Interviewer: The target is a DUF465 domain-containing protein from a Gammaproteobacteria bacterium: MSKAKPDPIHHRIRHLVSRFPDREEIIRKLHVTNVNFEALCDRYHQVSEEIEGLHRQGGAAVEDIDALKHRRAALEEELMGMMSAGTRI

The starting nanobody, numbered sequentially along its chain, is: QVQLAESGGGLVQPGGSLRLSCSASGGIFRIVLMGWYRQAPGKQRELVASIFAGPSGSTNYADSVKGRFTISRDNVEKRVYLEMNNLKPEDTAVYYCNAEDSFGQYWGQGTQVTVSS

Backbone model:
């Protein structure tokens, strides 16, 4: 029961935590404390959901998925940089 | 607010070359990706090329332009370029500069490229 509504943040960061499972603590900390990190997480979530949606449809054009994956990779590079900088201080 | 300004479009014969330029200005945001999309009449807007703003500088190209187009950037002046060589009639489209930061994607007004005899 108490676990049923612990945080709406869990859903918003699930793709990022799945990608970086050993980083969940810093992800949660930055999500609460850094507005740019929160915004990037939301964009990462949106792109990840869009990729999943195209896969569920089947027959999606390869170029559309490749473009989304390149966007996701750009967001990942920035998020990784922020996670590294956050752990220094 | 990020503002994007494109230049370099025009009319060119098949086999010719053009260089598109796009500058980003406005607010102080961390751009993560810049690129070029195009839209021909009756078609959906499609990616042409994109490049990471981050240190890796990773690029992506549509298959139809690989080997003919080159995307590059100037981090000091916050510009992105598209060198288009061996242009073909099917490259005729409005070309849009695109940038993405933490808060959204931004688009230029578009520049027309016409490849015709």
């Amino acid at each position: 029961m108490s676990k049923a509504k612990p945080d709406p943040i869990h859903h918003r960061i699930r793709h990022l935590v799945s990608r970086f499972p050993d980083r969940e603590e810093i992800i949660r900390k930055l999500h609460v404390t850094n507005v740019n990190f929160e915004a990037l997480c939301d964009r990462y979530h949106q792109v990840s959901e869009e990729i999943e949606g195209l896969h569920r449809q089947g027959g999606a054009a390869v170029e559309d998925i490749d473009a989304l994956k390149h966007r996701r990779a750009a967001l990942e590079e920035e998020l990784m940089g922020m996670m590294s900088a956050g752990t220094r201080i | 607010q990020v503002q994007l300004a494109e230049s370099g479009g025009g009319l060119v014969q098949p086999g010719g070359s053009l260089r598109l330029s796009c500058s980003a200005s406005g607010g102080i945001f961390r751009i993560v990706l810049m690129g070029w999309y195009r839209q021909a009449p009756g078609k959906q807007r499609e990616l042409v090329a994109s490049i990471f703003a981050g240190p890796s500088g990773s690029t992506n190209y549509a298959d139809s332009v690989k080997g003919r187009f080159t995307i590059s950037r100037d981090n000091v002046e916050k510009r992105v370029y598209l060198e288009m060589n061996n242009l073909k009639p099917e490259d005729t489209a409005v070309y849009y500069c695109n940038a993405e930061d933490s808060f959204g994607q931004y688009w230029g007004q578009g520049t027309q490229v016409t490849v015709s005899s």

Designer: All structures and binding outcomes here are computational predictions, and none has been measured.

Interviewer: What does Arg30Tyr + Phe52Tyr + Gly54Arg do to the binder?

Designer: The calculation strongly disfavors it. Originally, binder Arg30 forms a salt bridge with target Glu78, Phe52 lies against target His70, Ala73, Ala74 and Glu77, and Gly54 just grazes that Glu77. The candidate has no reliable predicted placement, so lost charge pairing and added bulk are only possible explanations.

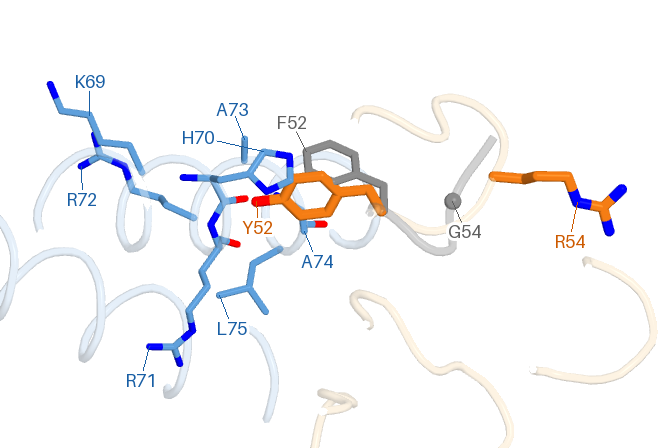
Phe52Tyr + Gly54Arg overlaid on the earlier pose near target His70, Ala73 and Ala74, with old side chains gray, new ones orange and target residues blue. Dashes in these pictures mark polar contacts in a single prediction; the text follows the consensus of the predictions, so the two can differ.

Interviewer: And Ile51Leu on the starting design?

Designer: It is also strongly disfavored. Binder Ile51, in CDR2, hardly reaches target His70, yet with leucine the complex cannot be modelled confidently. So slight a contact does not explain the result.

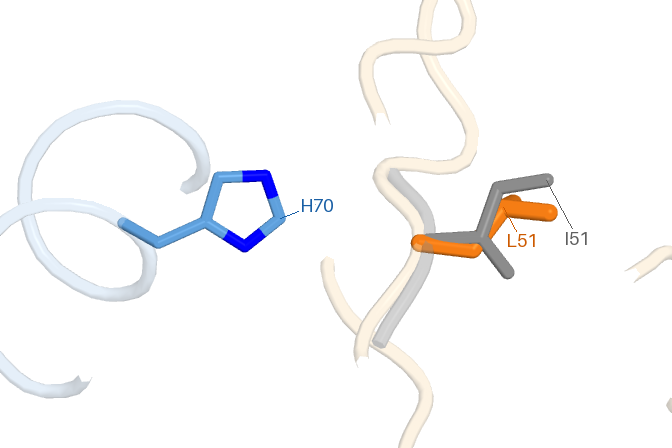
Ile51Leu overlaid on the earlier pose beside target His70.

Interviewer: What about Leu33Ile?

Designer: That is strongly favored and becomes the best design so far. In CDR1, leucine rests against target Arg71 and Ala74; isoleucine keeps both and adds His70. Branching closer to the backbone may fit this helix surface better. Elsewhere, binder Ser102 gains a hydrogen bond to target Asn36.

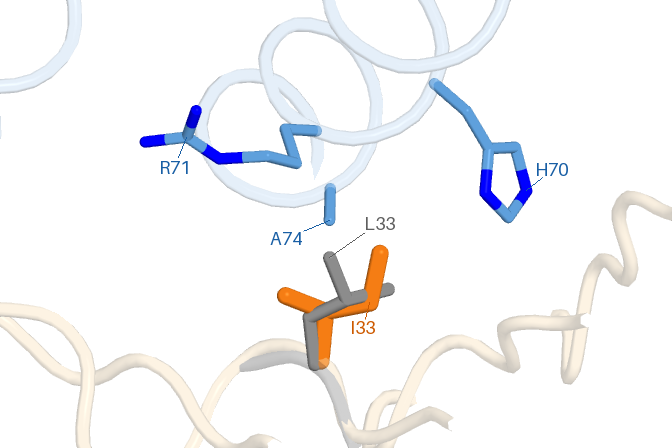
Leu33Ile with target His70, Arg71 and Ala74.

Interviewer: From there, how does Ile33Tyr + Phe52Ala + Glu100Asp + Ser102Ile fare?

Designer: The calculation heavily disfavors it. Tyr33 keeps isoleucine's partners, Asp100 keeps the salt bridges to target Arg43 and Arg71, and the binder gains some contacts elsewhere. But Ala52 reaches only target Ala74, and Ile102 loses the hydrogen bond to target Asn36. Those losses may matter, though no substitution is isolated.

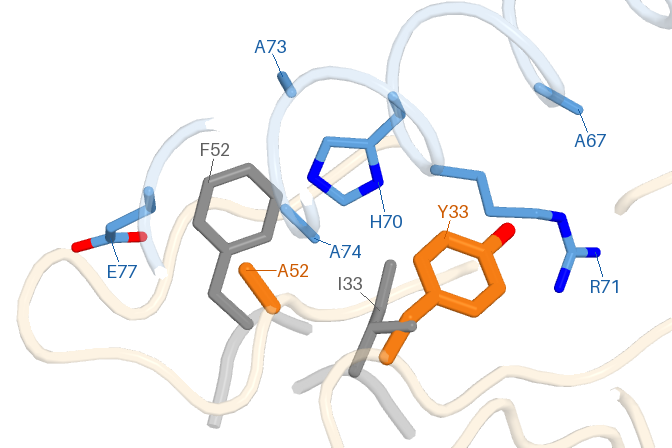
Ile33Tyr + Phe52Ala with target His70, Arg71, Ala73, Ala74 and Glu77.

Interviewer: What happens with Arg30Lys + Phe52Val + Pro55Leu?

Designer: This candidate is favored, and all three substitutions carry forward. Lys30 preserves the salt bridge to target Glu78 and also packs against it. Val52 covers less than phenylalanine but retains target His70 and Ala74. Leu55 trades proline's packing against target Glu77 for a backbone hydrogen bond, and binder Asp63 gains one to target Glu63. The credit cannot be divided from this comparison.

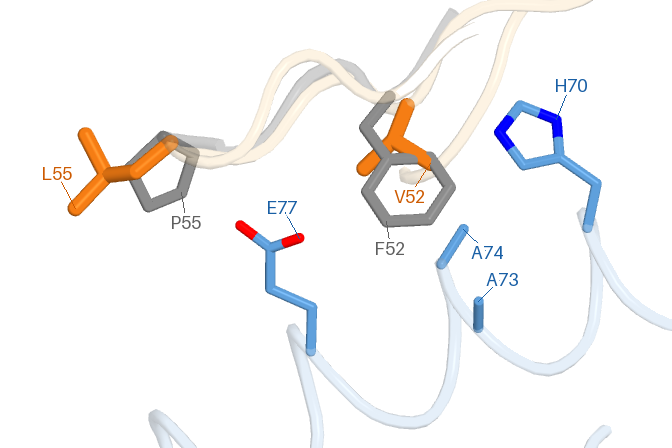
Phe52Val + Pro55Leu with target His70, Ala73, Ala74 and Glu77.

Interviewer: And Val52Gln + Ser102Asp + Gly104Gln?

Designer: It is disfavored by a wide margin. Beforehand, Val52 meets target His70 and Ala74, Ser102 meets target Asn36 and Leu40, and Gly104 skims target Arg43. No dependable pose emerges afterward. Larger polar groups may suit the nonpolar surface around that alanine and leucine poorly.

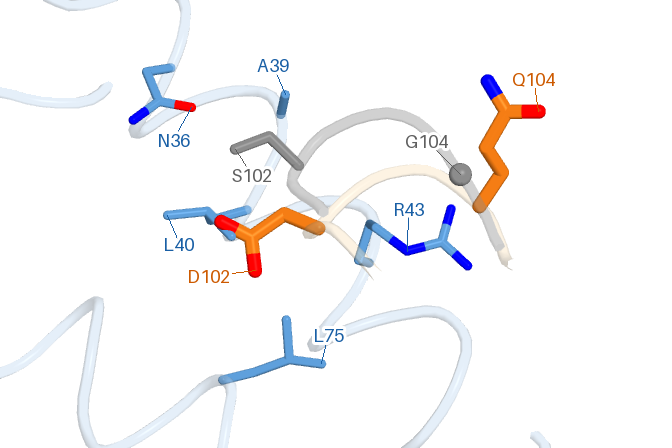
Ser102Asp + Gly104Gln overlaid on the earlier pose near target Asn36, Leu40 and Arg43.

Interviewer: What does the reversal Leu55Pro do?

Designer: The calculation is essentially indifferent, so Leu55 stays. The backbone hydrogen bond to target Glu77 gives way to packing again. This suggests that the earlier gain comes from binder Lys30, Val52 or both.

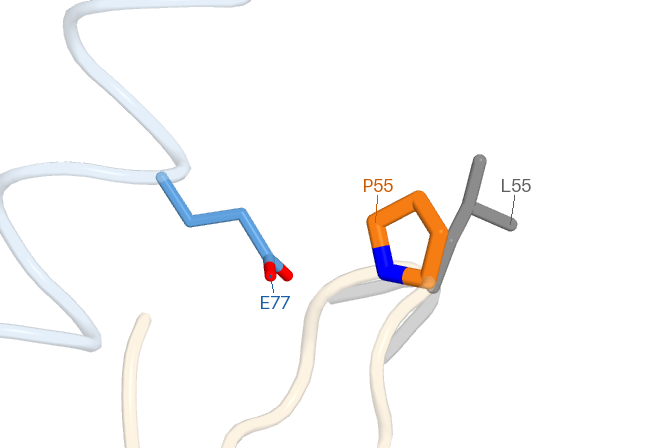
Leu55Pro beside target Glu77.

Interviewer: How about Val32Met + Ile33Thr + Ser50Asp + Ser58Asp?

Designer: That combination is strongly disfavored. In the best design so far, binder Val32 and Ile33 sit against the helix around target Ala74, while both serines hydrogen-bond to target His70. The candidate adopts a different pose in which none of the new residues holds a steady contact. Two carboxylates may be hard to accommodate where small hydroxyls fit.

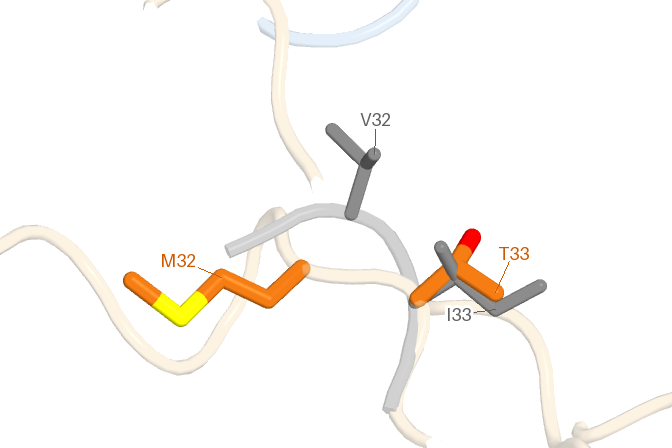
Val32Met + Ile33Thr, with the old binder overlaid on the new pose and no target residue near enough to draw.

Interviewer: And Val32Ile + Ser56Asn + Ser58Pro + Ser102Ala?

Designer: The calculation sharply disfavors it. Binder Val32 originally touches target Ala74 and Glu78, and the serines hydrogen-bond to target Glu77, His70 and Asn36, respectively. Removing their hydroxyls together plausibly costs those bonds, but the new placement is too uncertain to tell.

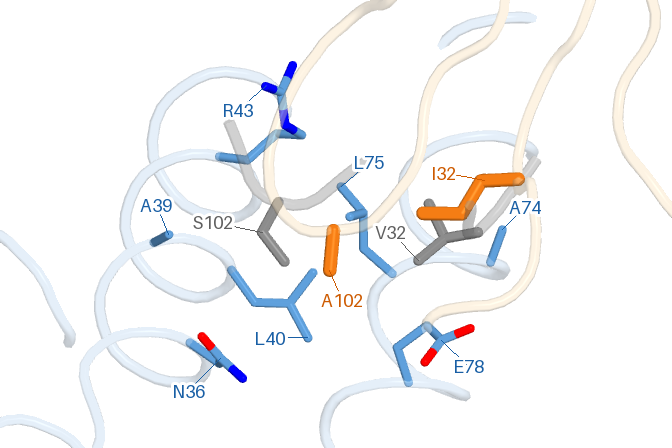
Ser102Ala + Val32Ile with target Asn36, Leu40, Ala74 and Glu78.

Interviewer: What comes of Phe29Tyr + Val52Ile + Asp101Asn + Phe103Gly?

Designer: It is favored and becomes the best design so far. Ile52, one carbon larger than valine, adds target Ala73 to His70 and Ala74. Tyr29 keeps the packing against target Asn36, and Asn101, like the aspartate, only brushes the target. Gly103 gives up target Ala39, which binder Ser102 picks up, while binder Glu100 loses packing against target Arg43. Fuller coverage by Ile52 could help, but all four substitutions arrive together.

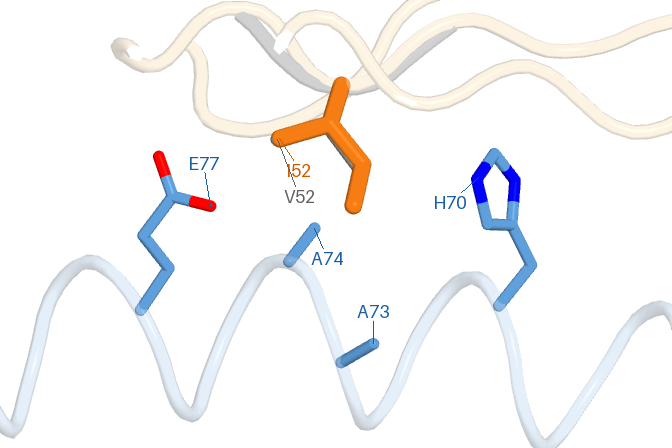
Val52Ile with target His70, Ala73, Ala74 and Glu77.

Interviewer: What about Tyr29Trp on that design?

Designer: It comes out about level, so Tyr29 remains. The larger ring keeps target Asn36 and also reaches Val35, with no evident benefit to predicted binding.

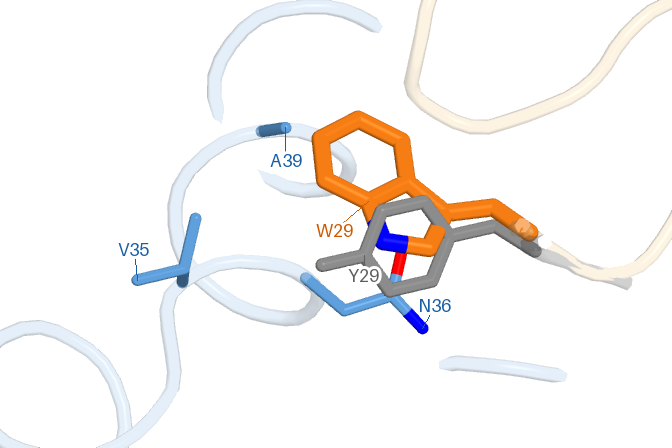
Tyr29Trp with target Val35, Asn36 and Ala39.

Interviewer: And Ser50Arg?

Designer: This one is heavily disfavored. Binder Ser50 hydrogen-bonds to target His70, and with arginine no trustworthy pose is found. A long, positively charged side chain probably cannot fit where the short hydroxyl sits.

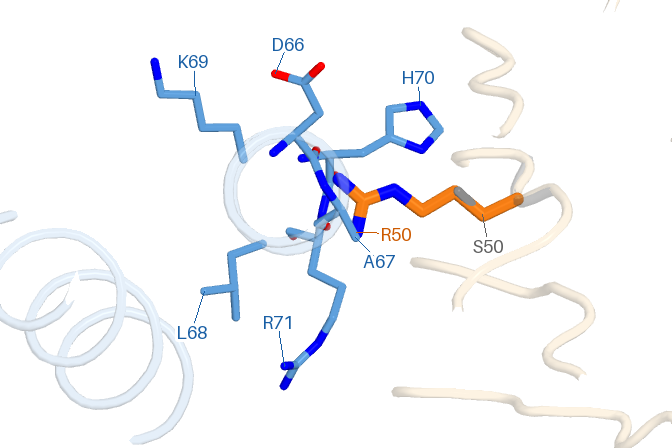
Ser50Arg overlaid on the earlier pose near target Asp66, Ala67, His70 and Arg71.

Interviewer: How does Gln105Ile compare?

Designer: The calculation has no real preference, and Gln105 stays. Glutamine lies against target Arg71, whereas isoleucine only skims it and Arg43. Binder Glu100 regains packing against target Arg43, which may compensate.

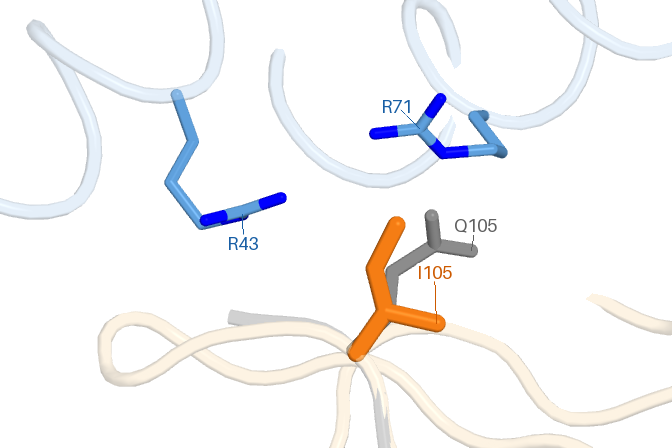
Gln105Ile with target Arg43 and Arg71.

Interviewer: What about Lys30Asp + Glu100Asp + Ser102Arg?

Designer: It is strongly disfavored. Asp30 loses the salt bridge to target Glu78, as expected when a positive charge turns negative, and binder Tyr29 loses target Asn36. Asp100 still pairs with both target arginines, and Arg102 keeps serine's partners. The charge reversal is a plausible cause, though the other substitutions may contribute.

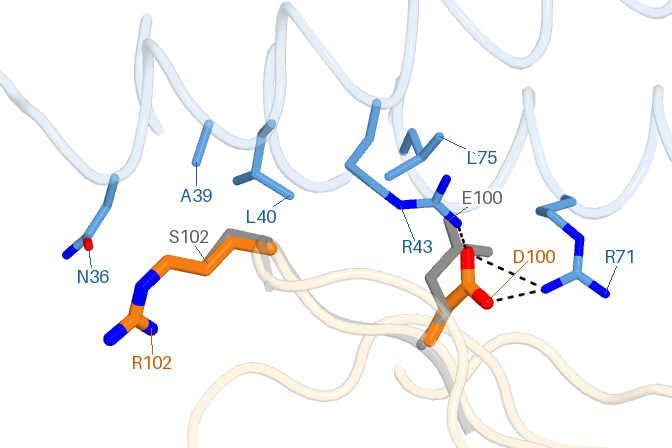
Ser102Arg + Glu100Asp with target Asn36, Ala39, Leu40, Arg43 and Arg71.

Interviewer: And Val32Arg + Ser56Arg + Gln105Tyr?

Designer: The calculation disfavors it by a large margin. Arg32 gains a salt bridge to target Glu78, but binder Lys30 loses its own. The hydrogen bonds from binder positions 55 and 56 to target Glu77 also disappear, while Tyr105 stays against target Arg71. The new charge pair seems merely to replace an old one while a neighboring anchor is lost.

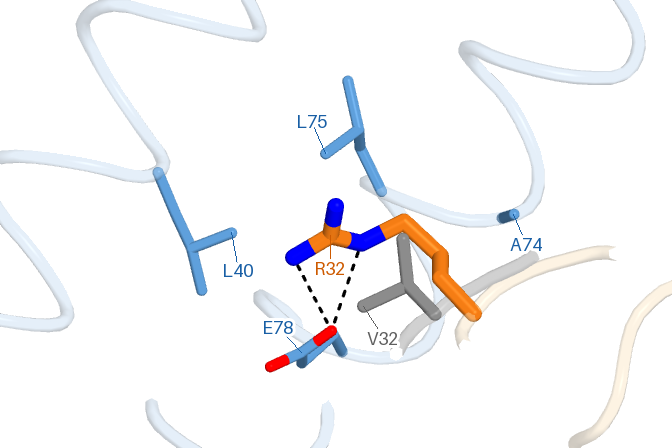
Val32Arg with target Ala74, Leu75 and Glu78.

Interviewer: What does Ile33Leu + Gly54Ala + Gly104Ser do?

Designer: It is strongly disfavored. Leu33 loses target His70, and binder Gln105 no longer packs against target Arg71. Ala54 makes fuller contact with target Glu77, while Ser104 remains marginal at target Arg43. This fits the earlier preference for Ile33, although replacing the glycines could also strain the loops.

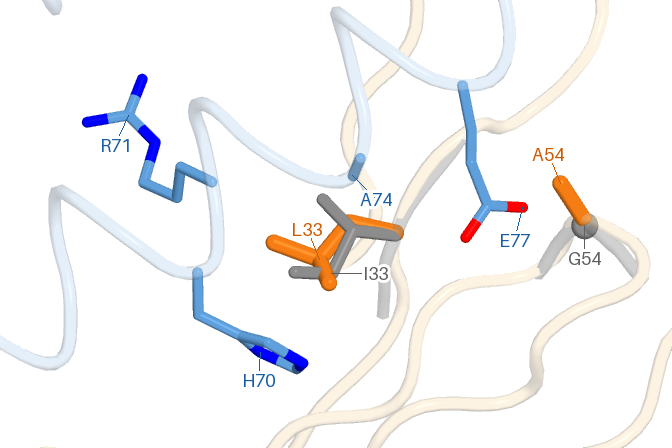
Ile33Leu + Gly54Ala with target His70, Arg71, Ala74 and Glu77.

Interviewer: Which design is best overall?

Designer: The one carrying Phe29Tyr + Arg30Lys + Leu33Ile + Phe52Ile + Pro55Leu + Asp101Asn + Phe103Gly. It is strongly favored over the start, with a confidently predicted interface: QVQLAESGGGLVQPGGSLRLSCSASGGIYKIVIMGWYRQAPGKQRELVASIIAGLSGSTNYADSVKGRFTISRDNVEKRVYLEMNNLKPEDTAVYYCNAENSGGQYWGQGTQVTVSS

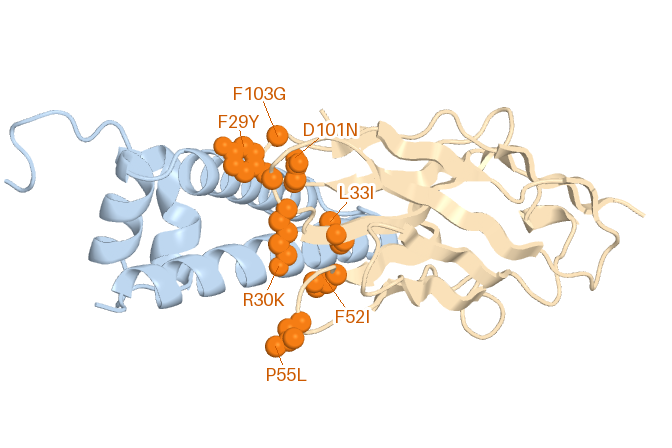
The final complex, with the target pale blue, the binder pale orange and side chains that differ from the start as orange spheres.

Interviewer: So what does this target want from a binder?

Designer: The predictions favor branched nonpolar side chains against the helix bearing target His70 and Ala74. Binder Ile33 has the clearest support, while Ile52 is supported only in combination.

Around that patch, favored designs keep a positive residue at binder position 30 for target Glu78, and Glu100 for target Arg43 and Arg71. They also keep small hydrogen-bonding serines: 50 and 58 for target His70, 56 for target Glu77, and 102 for target Asn36. Binder positions 29, 55 and 105 tolerate the single substitutions tried.

The predictions argue against Ser50Arg and even the conservative Ile51Leu. Less certainly, because the substitutions come in groups, they discourage a negative charge at position 30, alanine or polar residues at 52, and replacing those serines.